Scientist: The target is a bacterial thioesterase, with this sequence: MDYNDEKDIRLIRIYQQIISVPPSCIDFNGHANNTVYIHWMQEVAVAHSTANGWSPERYQQNQAGWFARRHCLDYLKPALVDQSLTIQTWVAGFQKTRSMRRYQICHQATPIFRAETEFVYFDFERQRPARPPRILVESFEVVADIDQELISILGG

The starting binder is a nanobody: QVQLQESGGGLVQPGGSLRLSCAASGFNFRFYSMSWVRQAPGEGREWVSGILAPGGDTDYADSVKGRFTIARDNVKNTLYLLMDSLKSDDTAVYYCAKQPFGLTDFSLGAFDSWGQGTQVTVSS

Co-folded model of the target and the binder:
Amino acid sequence: MDYNDEKDIRLIRIYQQIISVPPSCIDFNGHANNTVYIHWMQEVAVAHSTANGWSPERYQQNQAGWFARRHCLDYLKPALVDQSLTIQTWVAGFQKTRSMRRYQICHQATPIFRAETEFVYFDFERQRPARPPRILVESFEVVADIDQELISILGG
Amino acid sequence: QVQLQESGGGLVQPGGSLRLSCAASGFNFRFYSMSWVRQAPGEGREWVSGILAPGGDTDYADSVKGRFTIARDNVKNTLYLLMDSLKSDDTAVYYCAKQPFGLTDFSLGAFDSWGQGTQVTVSS
């Protein structure tokens, strides 16, 4: 398949979107249940990857994909029903067959949640981890100093 | 667009066997990890078993190990659960669940699509 259309895609370093906490996401403890955070993380990661030219379909056409190996979640403050939250995500690094993606959720300007996912690039033909191709790696700029970037985006 | 349709449930005596099937369409089945999840009356959903894309790696809840077998047929786009040595505690609605592309853990909140479920009743 010809990928010439990719020349015009403007790459997004820090992807963000607004999310809401619907009542269906609240557990009996009155807080967003832990599983909803994984859902939001997955959605925003796919959205970022898609915006930069790497949809699930493109990965599958390449017989490949990033598979989550480990999540680390840091719950700073509870997410409450009907809050409007901002989730941000970025790639923190690539190393061999792996990548690290990080996330932050804020209510207004206050962080309430942070996370990271270690992904392994998987080759479906050989059924093993593989190095991602250079064109894929070049589709994501690594964020080196997230605290400075977030200050600039959120109000700084 | 994503469709998951379970079948094969029914009424069975303790010690009996059932084979559940889940026909999948609307996505490239072989690239997605899949699971079976069950819900007994009045209880929350319980993950039962999962199989990683494209196949080979399987896992089971302790309550079903040695009695249940998960399998997939990537040509027919079908997920299976062979249930042997059924007990009354296995009575539940069984759901086929699809994980998003790229997830390989079997936490319940990570599933993005569910079937309508098939009832399994083990009655003594």
């Amino acid at each position: 398949m010809d990928y010439n259309d990719e020349k015009d895609i403007r790459l997004i370093r820090i992807y963000q979107q607004i999310i809401s906490v619907p009542p269906s996401c609240i557990d009996f403890n009155g807080h967003a249940n832990n599983t909803v955070y994984i859902h939001w993380m997955q959605e925003v990661a796919v959205a970022h990857s898609t915006a930069n030219g790497w949809s699930p379909e493109r990965y599958q056409q390449n017989q490949a994909g990033w598979f989550a190996r480990r999540h680390c979640l840091d719950y700073l403050k509870p997410a409450l029903v009907d809050q409007s939250l901002t989730i941000q995500t970025w790639v923190a690094g690539f190393q061999k067959t792996r990548s690290m993606r990080r996330y932050q959720i804020c209510h207004q300007a206050t962080p309430i949640f942070r996370a990271e996912t270690e992904f392994v690039y998987f080759d479906f033909e050989r059924q093993r981890p593989a190095r991602p191709p250079r064109i894929l790696v070049e589709s994501f700029e690594v964020v080196a100093d997230i605290d400075q970037e977030l200050i600039s985006i959120l109000g700084g | 667009q994503v469709q998951l349709q379970e079948s094969g449930g029914g009424l069975v005596q303790p010690g009996g066997s059932l084979r559940l099937s889940c026909a999948a369409s609307g996505f490239n089945f072989r690239f997605y990890s899949m699971s079976w999840v069950r819900q007994a009356p009045g209880e929350g959903r319980e993950w039962v078993s999962g199989i990683l894309a494209p196949g080979g790696d399987t896992d089971y809840a302790d309550s079903v190990k040695g009695r249940f077998t998960i399998a997939r047929d990537n040509v027919k786009n079908t997920l299976y659960l062979l249930m042997d040595s059924l007990k009354s505690d296995d009575t539940a609605v069984y759901y086929c669940a699809k994980q998003p592309f790229g997830l390989t853990d079997f936490s319940l909140g990570a599933f993005d699509s569910w079937g309508q479920g098939t009832q399994v009743t083990v009655s003594s």

Where does it sit?

Colleague: On a patch of target helices and strands, including helical Thr35, Ile38, Gln42 and Gln60, strand residues Phe67 and Ala68, and loop residue Phe124. Numbering is sequential along each chain, not by an antibody scheme. Every structure and outcome here is computed rather than measured.

Scientist: Take G55F with F101W. Binder Gly55 has no steady contact, while Phe101, in CDR3, lies against target Pro56, Tyr59, Gln60 and Gly65. How does this mutant bind compared with the start?

Colleague: Far more weakly, by prediction, so the start remains our baseline. No reliable pose emerges. Both substitutions add bulk and might crowd the interface, but neither can be singled out.

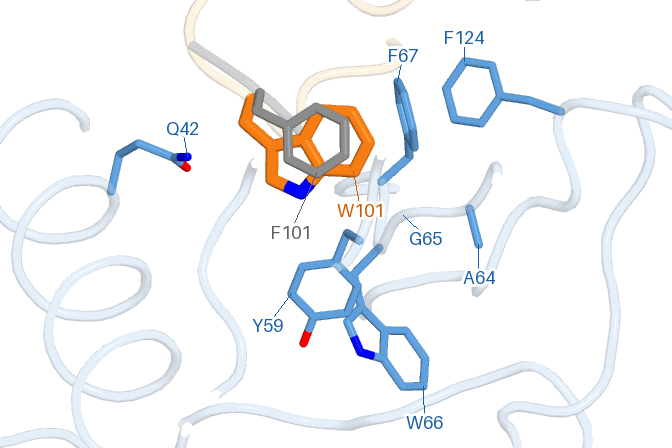
F101W laid onto the starting pose, with the old side chain gray, the new one orange and target residues, including Gln42, Tyr59 and Phe67, blue. Each close-up shows one of several predicted models, with close polar atoms joined by dashes; a bond that most other predictions lack is treated as absent in the text.

Scientist: In CDR3, Leu108 grazes target Thr35, and Ala110 grazes target Ile38. Is binding diminished with L108I and A110L?

Colleague: No, it is predicted to be enhanced, and both enter the baseline. Ile108 makes no steady contact, but Leu110 rests against target Thr35, Ile38 and His39. Its longer hydrophobic side chain plausibly covers helix surface that alanine hardly reaches, though the substitutions aren't separated.

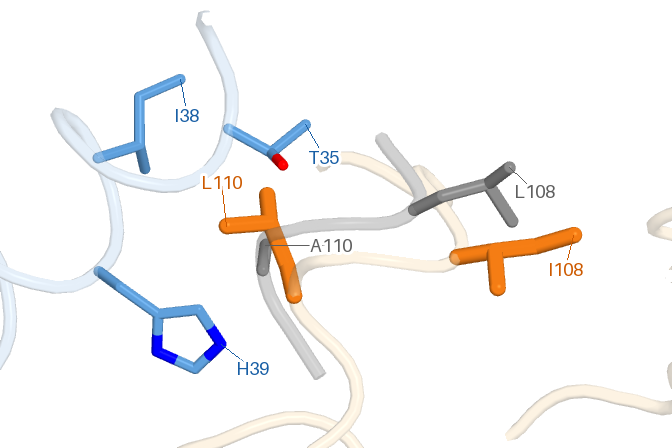
A110L and L108I beside target Thr35, Ile38 and His39.

Scientist: Is binding gained or reduced with L103F, G109D and F111L? Binder Leu103 touches target Gln42, Gly109 brushes target Thr35, and Phe111 has no stable contact.

Colleague: Greatly reduced in the predictions, so the baseline stays. The complex is too uncertain to show whether added bulk, new charge or altered loop support is responsible.

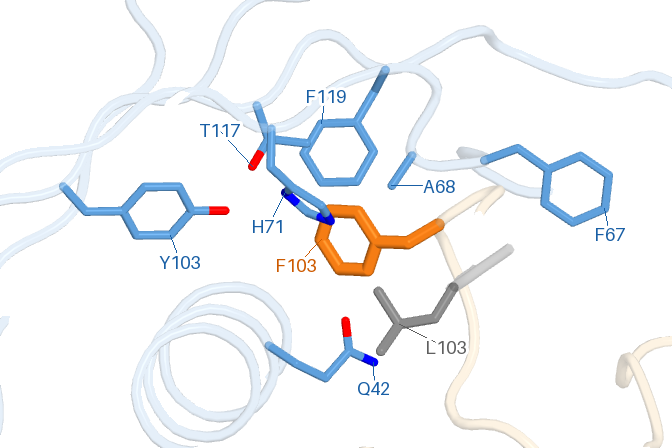
L103F laid onto the baseline pose near target Gln42, Phe67 and His71.

Scientist: Now pair L103F with G109S, again replacing the residues by target Gln42 and Thr35. Is that bad news for binding?

Colleague: Yes, predicted binding suffers badly, and neither is kept. Phe103 reaches target Ile38, Gln42 and His71, and Ser109 hydrogen-bonds to target Thr35, so the contacts don't explain the drop. Perhaps accommodating the ring or losing glycine's flexibility strains CDR3.

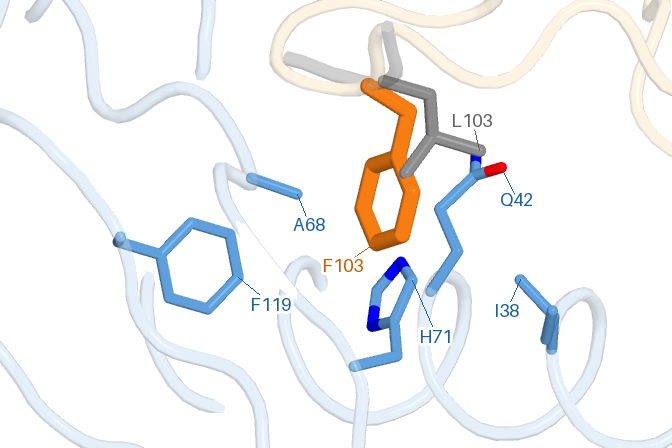
L103F among target Ile38, Gln42 and His71.

Scientist: Binder Thr104 rests on target Phe67 and hydrogen-bonds to the backbone of target Ala68, while Gly109 skims target Thr35. If I can only afford improvements, does T104N with G109A qualify?

Colleague: It doesn't; predicted binding goes down, and the baseline holds. Ala109 presses on target Thr35, and Asn104 retains the Phe67 contact but loses the hydrogen bond. Threonine's hydroxyl may suit that backbone better than an amide does, although G109A could contribute.

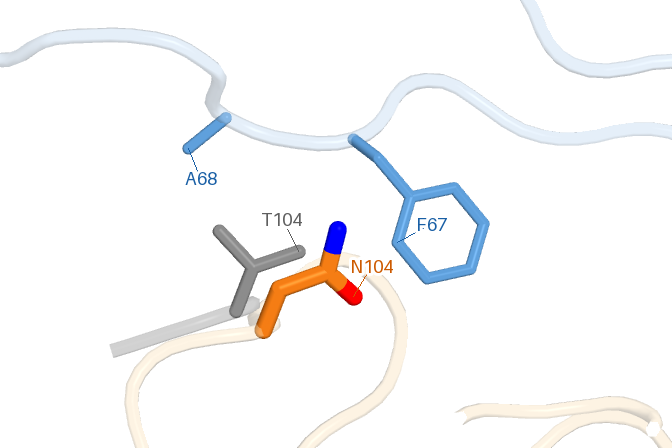
T104N beside target Phe67 and Ala68.

Scientist: Gln99, in CDR3, has no steady target contact. Would Q99L make the binder worse or better?

Colleague: Better, as modelled, and it joins the baseline. Leu99 has no steady contact either, but binder Ala53 now meets target Phe124, and binder Phe101 meets target Phe67. The effect looks indirect: leucine may settle the loops into a better fit.

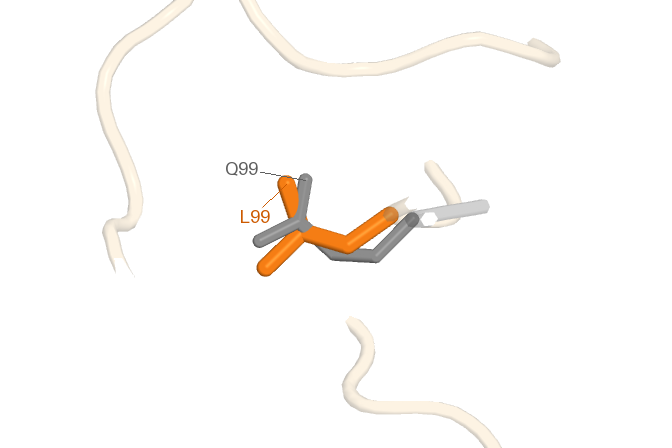
Q99L, with no target residue close enough to be drawn.

Scientist: How does a mutant with L52N, F101W and G109A compare? Binder Leu52 lacks steady contact, Phe101 nestles among target Pro56, Tyr59, Gln60 and Phe67, and Gly109 now has a backbone hydrogen bond to target His39.

Colleague: It is expected to bind about as the baseline does, so nothing carries forward. Trp101 adds target Gly65, and Ala109 trades the His39 bond for packing against target Thr35. Binder Pro54 exchanges target Phe124 and Gln127 for Phe67, and binder Leu110 exchanges Thr35 for His39. Gains and losses may cancel.

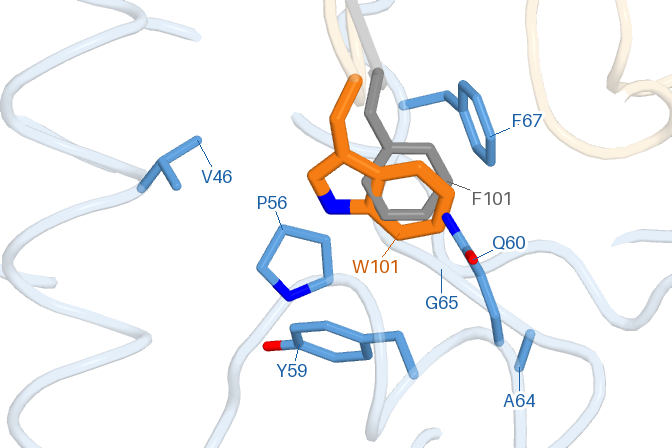
F101W among target Pro56, Tyr59, Gln60, Gly65 and Phe67.

Scientist: In the baseline, Pro54 of CDR2 lies against target Phe122, Phe124 and Gln127, and Leu103 against target Ile38 and Gln42. Is binding diminished by P54K with L103D?

Colleague: Yes, sharply, according to the prediction, and both are dropped. There is no dependable pose, but both substitutions put charge against partly hydrophobic surfaces, where shedding water is probably costly.

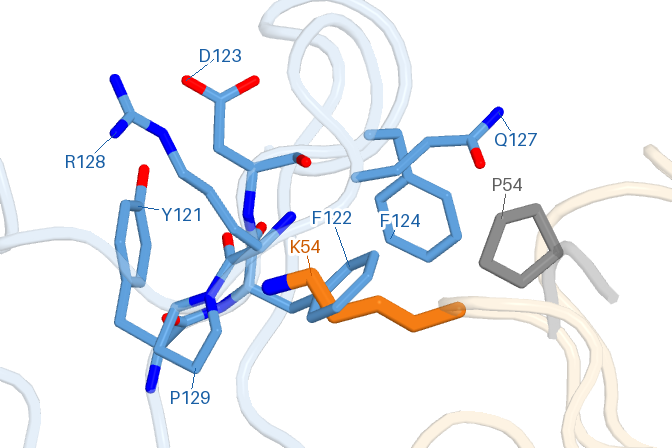
P54K laid onto the baseline pose near target Phe122, Phe124 and Gln127.

Scientist: Arg30, in CDR1, hydrogen-bonds to target Gln63, and Ala53, in CDR2, touches target Phe67 and Phe124. Is binding gained or reduced with R30H and A53K?

Colleague: Predicted binding is much reduced, leaving the baseline unchanged. The binder's placement is uncertain. Lysine may fit poorly against those aromatic rings, or histidine may be too short to reach the glutamine.

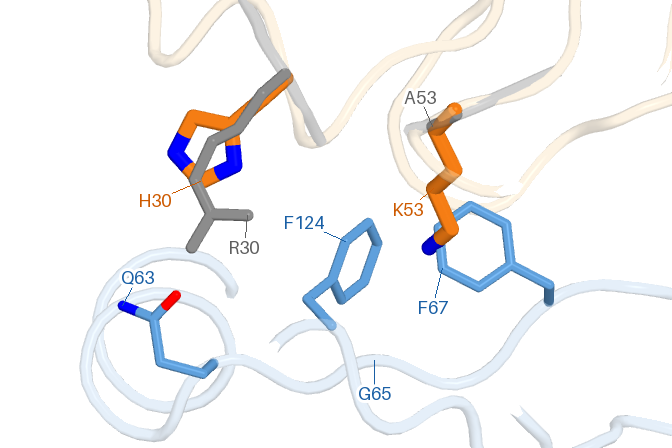
A53K and R30H laid onto the baseline pose near target Gln63, Phe67 and Phe124.

Scientist: Binder Gly102 forms a backbone-to-backbone hydrogen bond with target Ala68. Is G102Y bad news?

Colleague: Yes, computed binding suffers severely, so glycine stays. No trustworthy pose results, and here a single substitution is responsible. Such a close approach between backbones probably leaves no room for a ring, or needs a conformation that favors glycine.

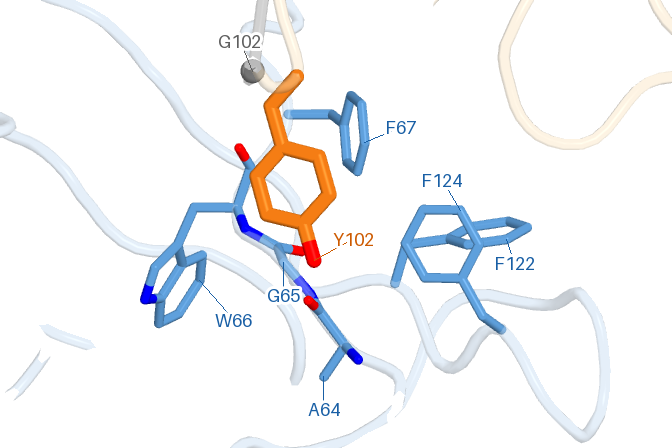
G102Y laid onto the baseline pose near target Gly65, Trp66 and Phe67.

Scientist: Binder Tyr32 hydrogen-bonds to target Gln60, Phe101 sits by target Tyr59 and its neighbors, and Thr104 holds target Phe67 and Ala68. Do Y32H, F101N and T104M together qualify as an improvement?

Colleague: They don't; predicted binding falls steeply, and none is kept. Without a reliable pose I can only infer a cause, but asparagine gives up aromatic packing, methionine lacks threonine's hydroxyl, and histidine has less reach than tyrosine.

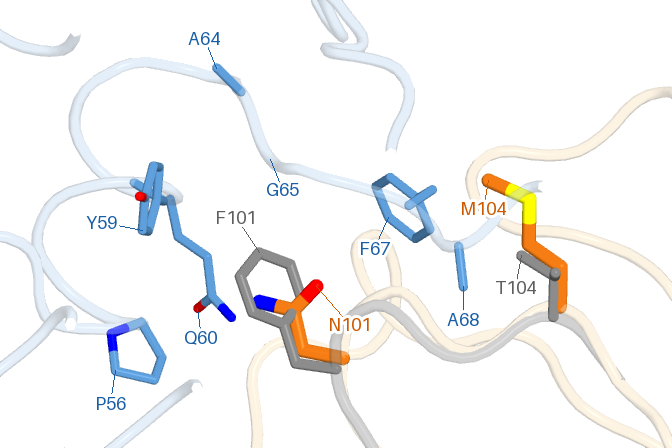
F101N and T104M laid onto the baseline pose near target Tyr59, Phe67 and Ala68.

Scientist: Would F101W with G102W be worse or better? Besides its ring packing, binder Phe101 has a backbone hydrogen bond to target Gln42, next to Gly102's bond with target Ala68.

Colleague: Far worse, by prediction, so the baseline stands. No clear pose emerges. Since tryptophan at 101 is tolerated in another mutant and tyrosine at 102 is not, replacing the glycine is the likelier cause.

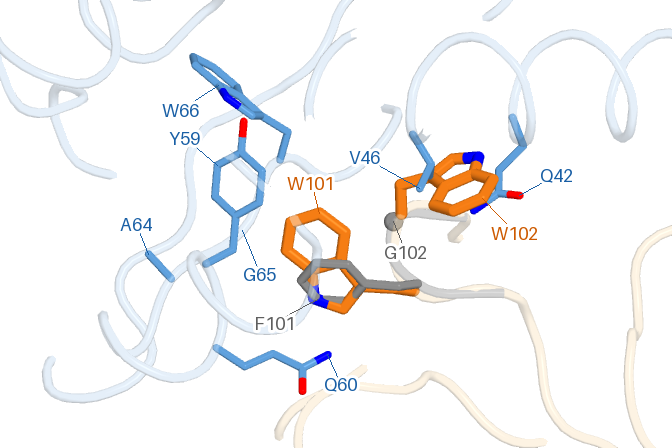
F101W and G102W laid onto the baseline pose near target Gln42, Tyr59 and Trp66.

Scientist: Consider R30K, F101W and S107D. Binder Arg30 bonds to target Gln63, Phe101 lies between the target's Tyr59 helix and Phe67 strand, and Ser107 just brushes target Thr35. How does this mutant bind?

Colleague: More tightly than the baseline, as modelled, and all three carry forward. Lys30 preserves the Gln63 bond, Trp101 keeps phenylalanine's contacts and adds target Gly65, and Asp107 settles against Thr35. The larger ring may fill its space more completely, but this mutant doesn't isolate it.

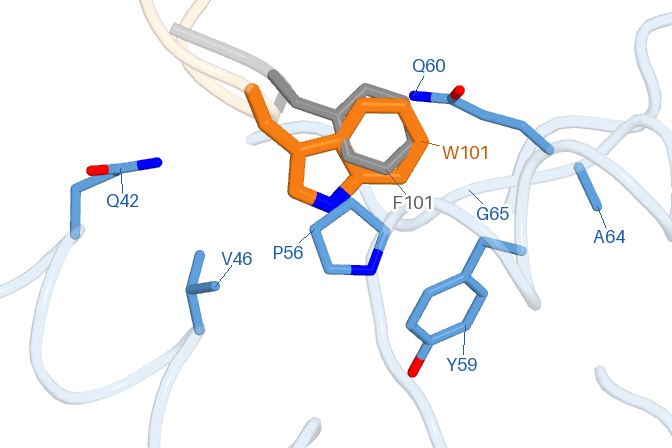
F101W among target Gln42, Pro56, Tyr59, Gln60 and Gly65.

Scientist: Is binding diminished with P54W, D105R and L110Q? Binder Pro54 meets target Phe122, Phe124 and Gln127, Asp105 grazes target His71, and Leu110 covers target Thr35 and Ile38.

Colleague: Yes, heavily diminished in the predictions, so we keep the baseline. The pose is unresolved. Tryptophan could crowd proline's spot, arginine reverses a charge, and glutamine makes a hydrophobic contact polar; any might matter.

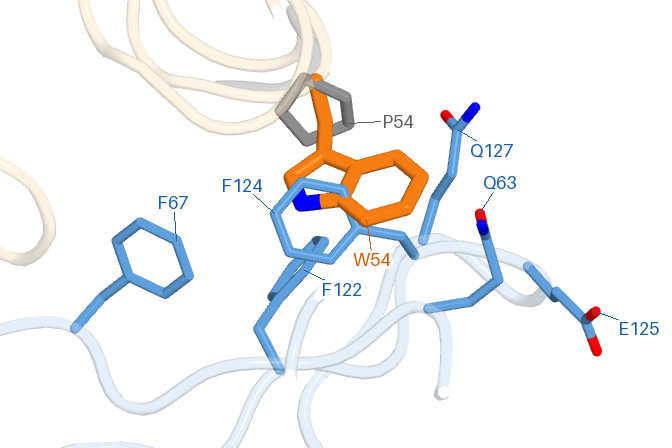
P54W laid onto the baseline pose near target Phe122, Phe124 and Gln127.

Scientist: Binder Trp101 spans from target Pro56 to Phe67, and Leu103 touches target Ile38 and Gln42. Is binding gained or reduced with W101F and L103F?

Colleague: Strongly reduced, as computed, and neither is adopted. Phe101 lacks the Phe67 contact and the backbone bond to Gln42. Binder Thr104 loses its bond to target Ala68, and binder Ala53 loses target Phe124. Phe103 keeps leucine's partners, yet every mutant containing it fares far worse, so its ring may displace the loop. The reversion could also contribute.

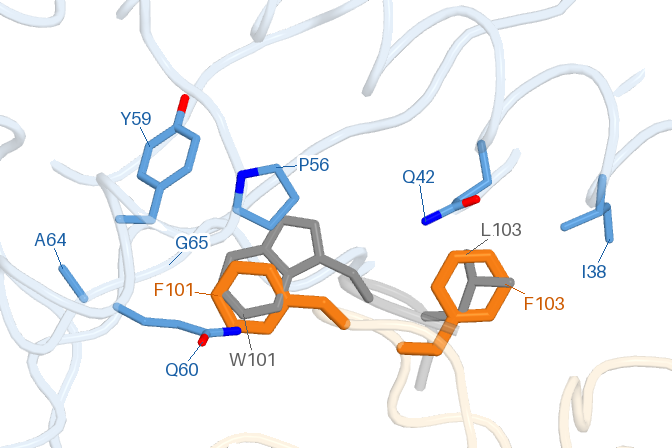
W101F and L103F near target Ile38, Gln42, Tyr59 and Gln60.

Scientist: Asn28, in CDR1, hydrogen-bonds to target Gln60. Is N28Q bad news?

Colleague: No, the predicted news is neutral, and asparagine stays. Gln28 leans against the same residue without the hydrogen bond, suggesting that this bond is replaceable.

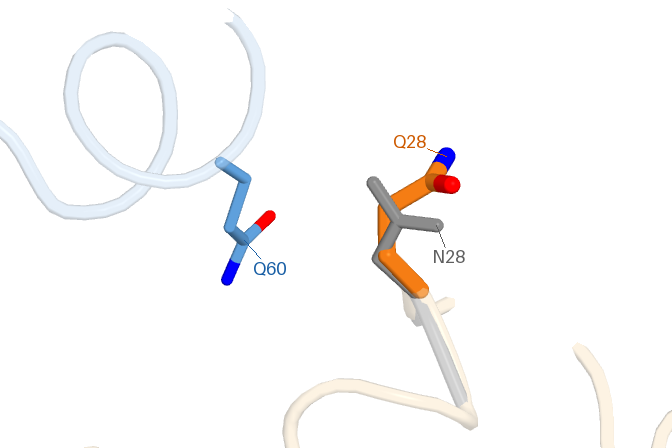
N28Q beside target Gln60.

Scientist: Binder Asp107 rests against target Thr35. Does D107S qualify as an improvement?

Colleague: It doesn't; predicted binding is about flat, so aspartate remains. Ser107 has no steady contact, which implies that this packing adds little and that the earlier gain owes more to F101W, R30K or both.

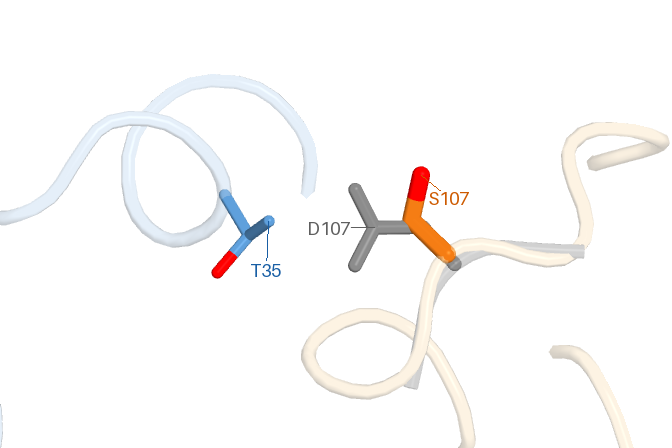
D107S beside target Thr35.

Scientist: Which design is best overall?

Colleague: The one carrying R30K, Q99L, F101W, S107D, L108I and A110L. It is predicted to bind far better than the start, with a confidently modelled interface: QVQLQESGGGLVQPGGSLRLSCAASGFNFKFYSMSWVRQAPGEGREWVSGILAPGGDTDYADSVKGRFTIARDNVKNTLYLLMDSLKSDDTAVYYCAKLPWGLTDFDIGLFDSWGQGTQVTVSS

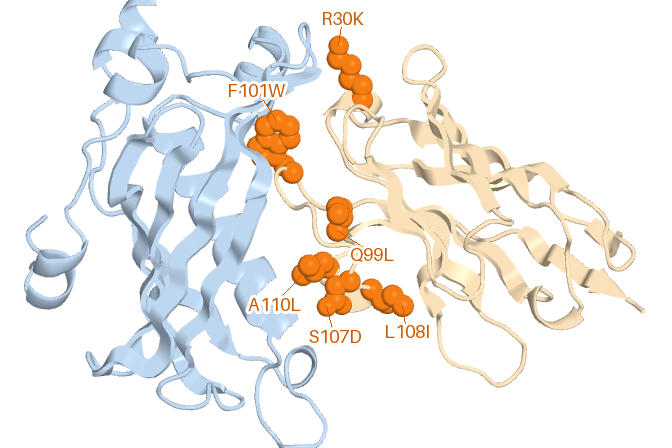
The whole final complex, with the target pale blue, the binder pale orange and side chains that differ from the start as orange spheres.

Scientist: So what does this target want from a binder?

Colleague: The predictions favor an interface centered on CDR3. That means a large aromatic at 101 against target Pro56, Tyr59, Gln60 and Phe67, glycine at 102 and threonine at 104 bonding to the target's Ala68 backbone, and leucines at 103 and 110 along the target's Ile38 helix. Leucine at binder position 99 helps, apparently indirectly.

Around that core, they favor small, nonpolar Ala53 and Pro54 in CDR2 against target Phe124. In CDR1, Phe31 supplies packing, while polar side chains at 28, 30 and 32 meet target Gln60 and Gln63. Binder positions 28 and 107 tolerate some change.

They disfavor a ring at binder position 102 most clearly, and probably phenylalanine at 103. Charge at 53, 54 or 103 also looks risky, and no mutant replacing Gly109 comes out ahead, though those warnings rest on combined substitutions.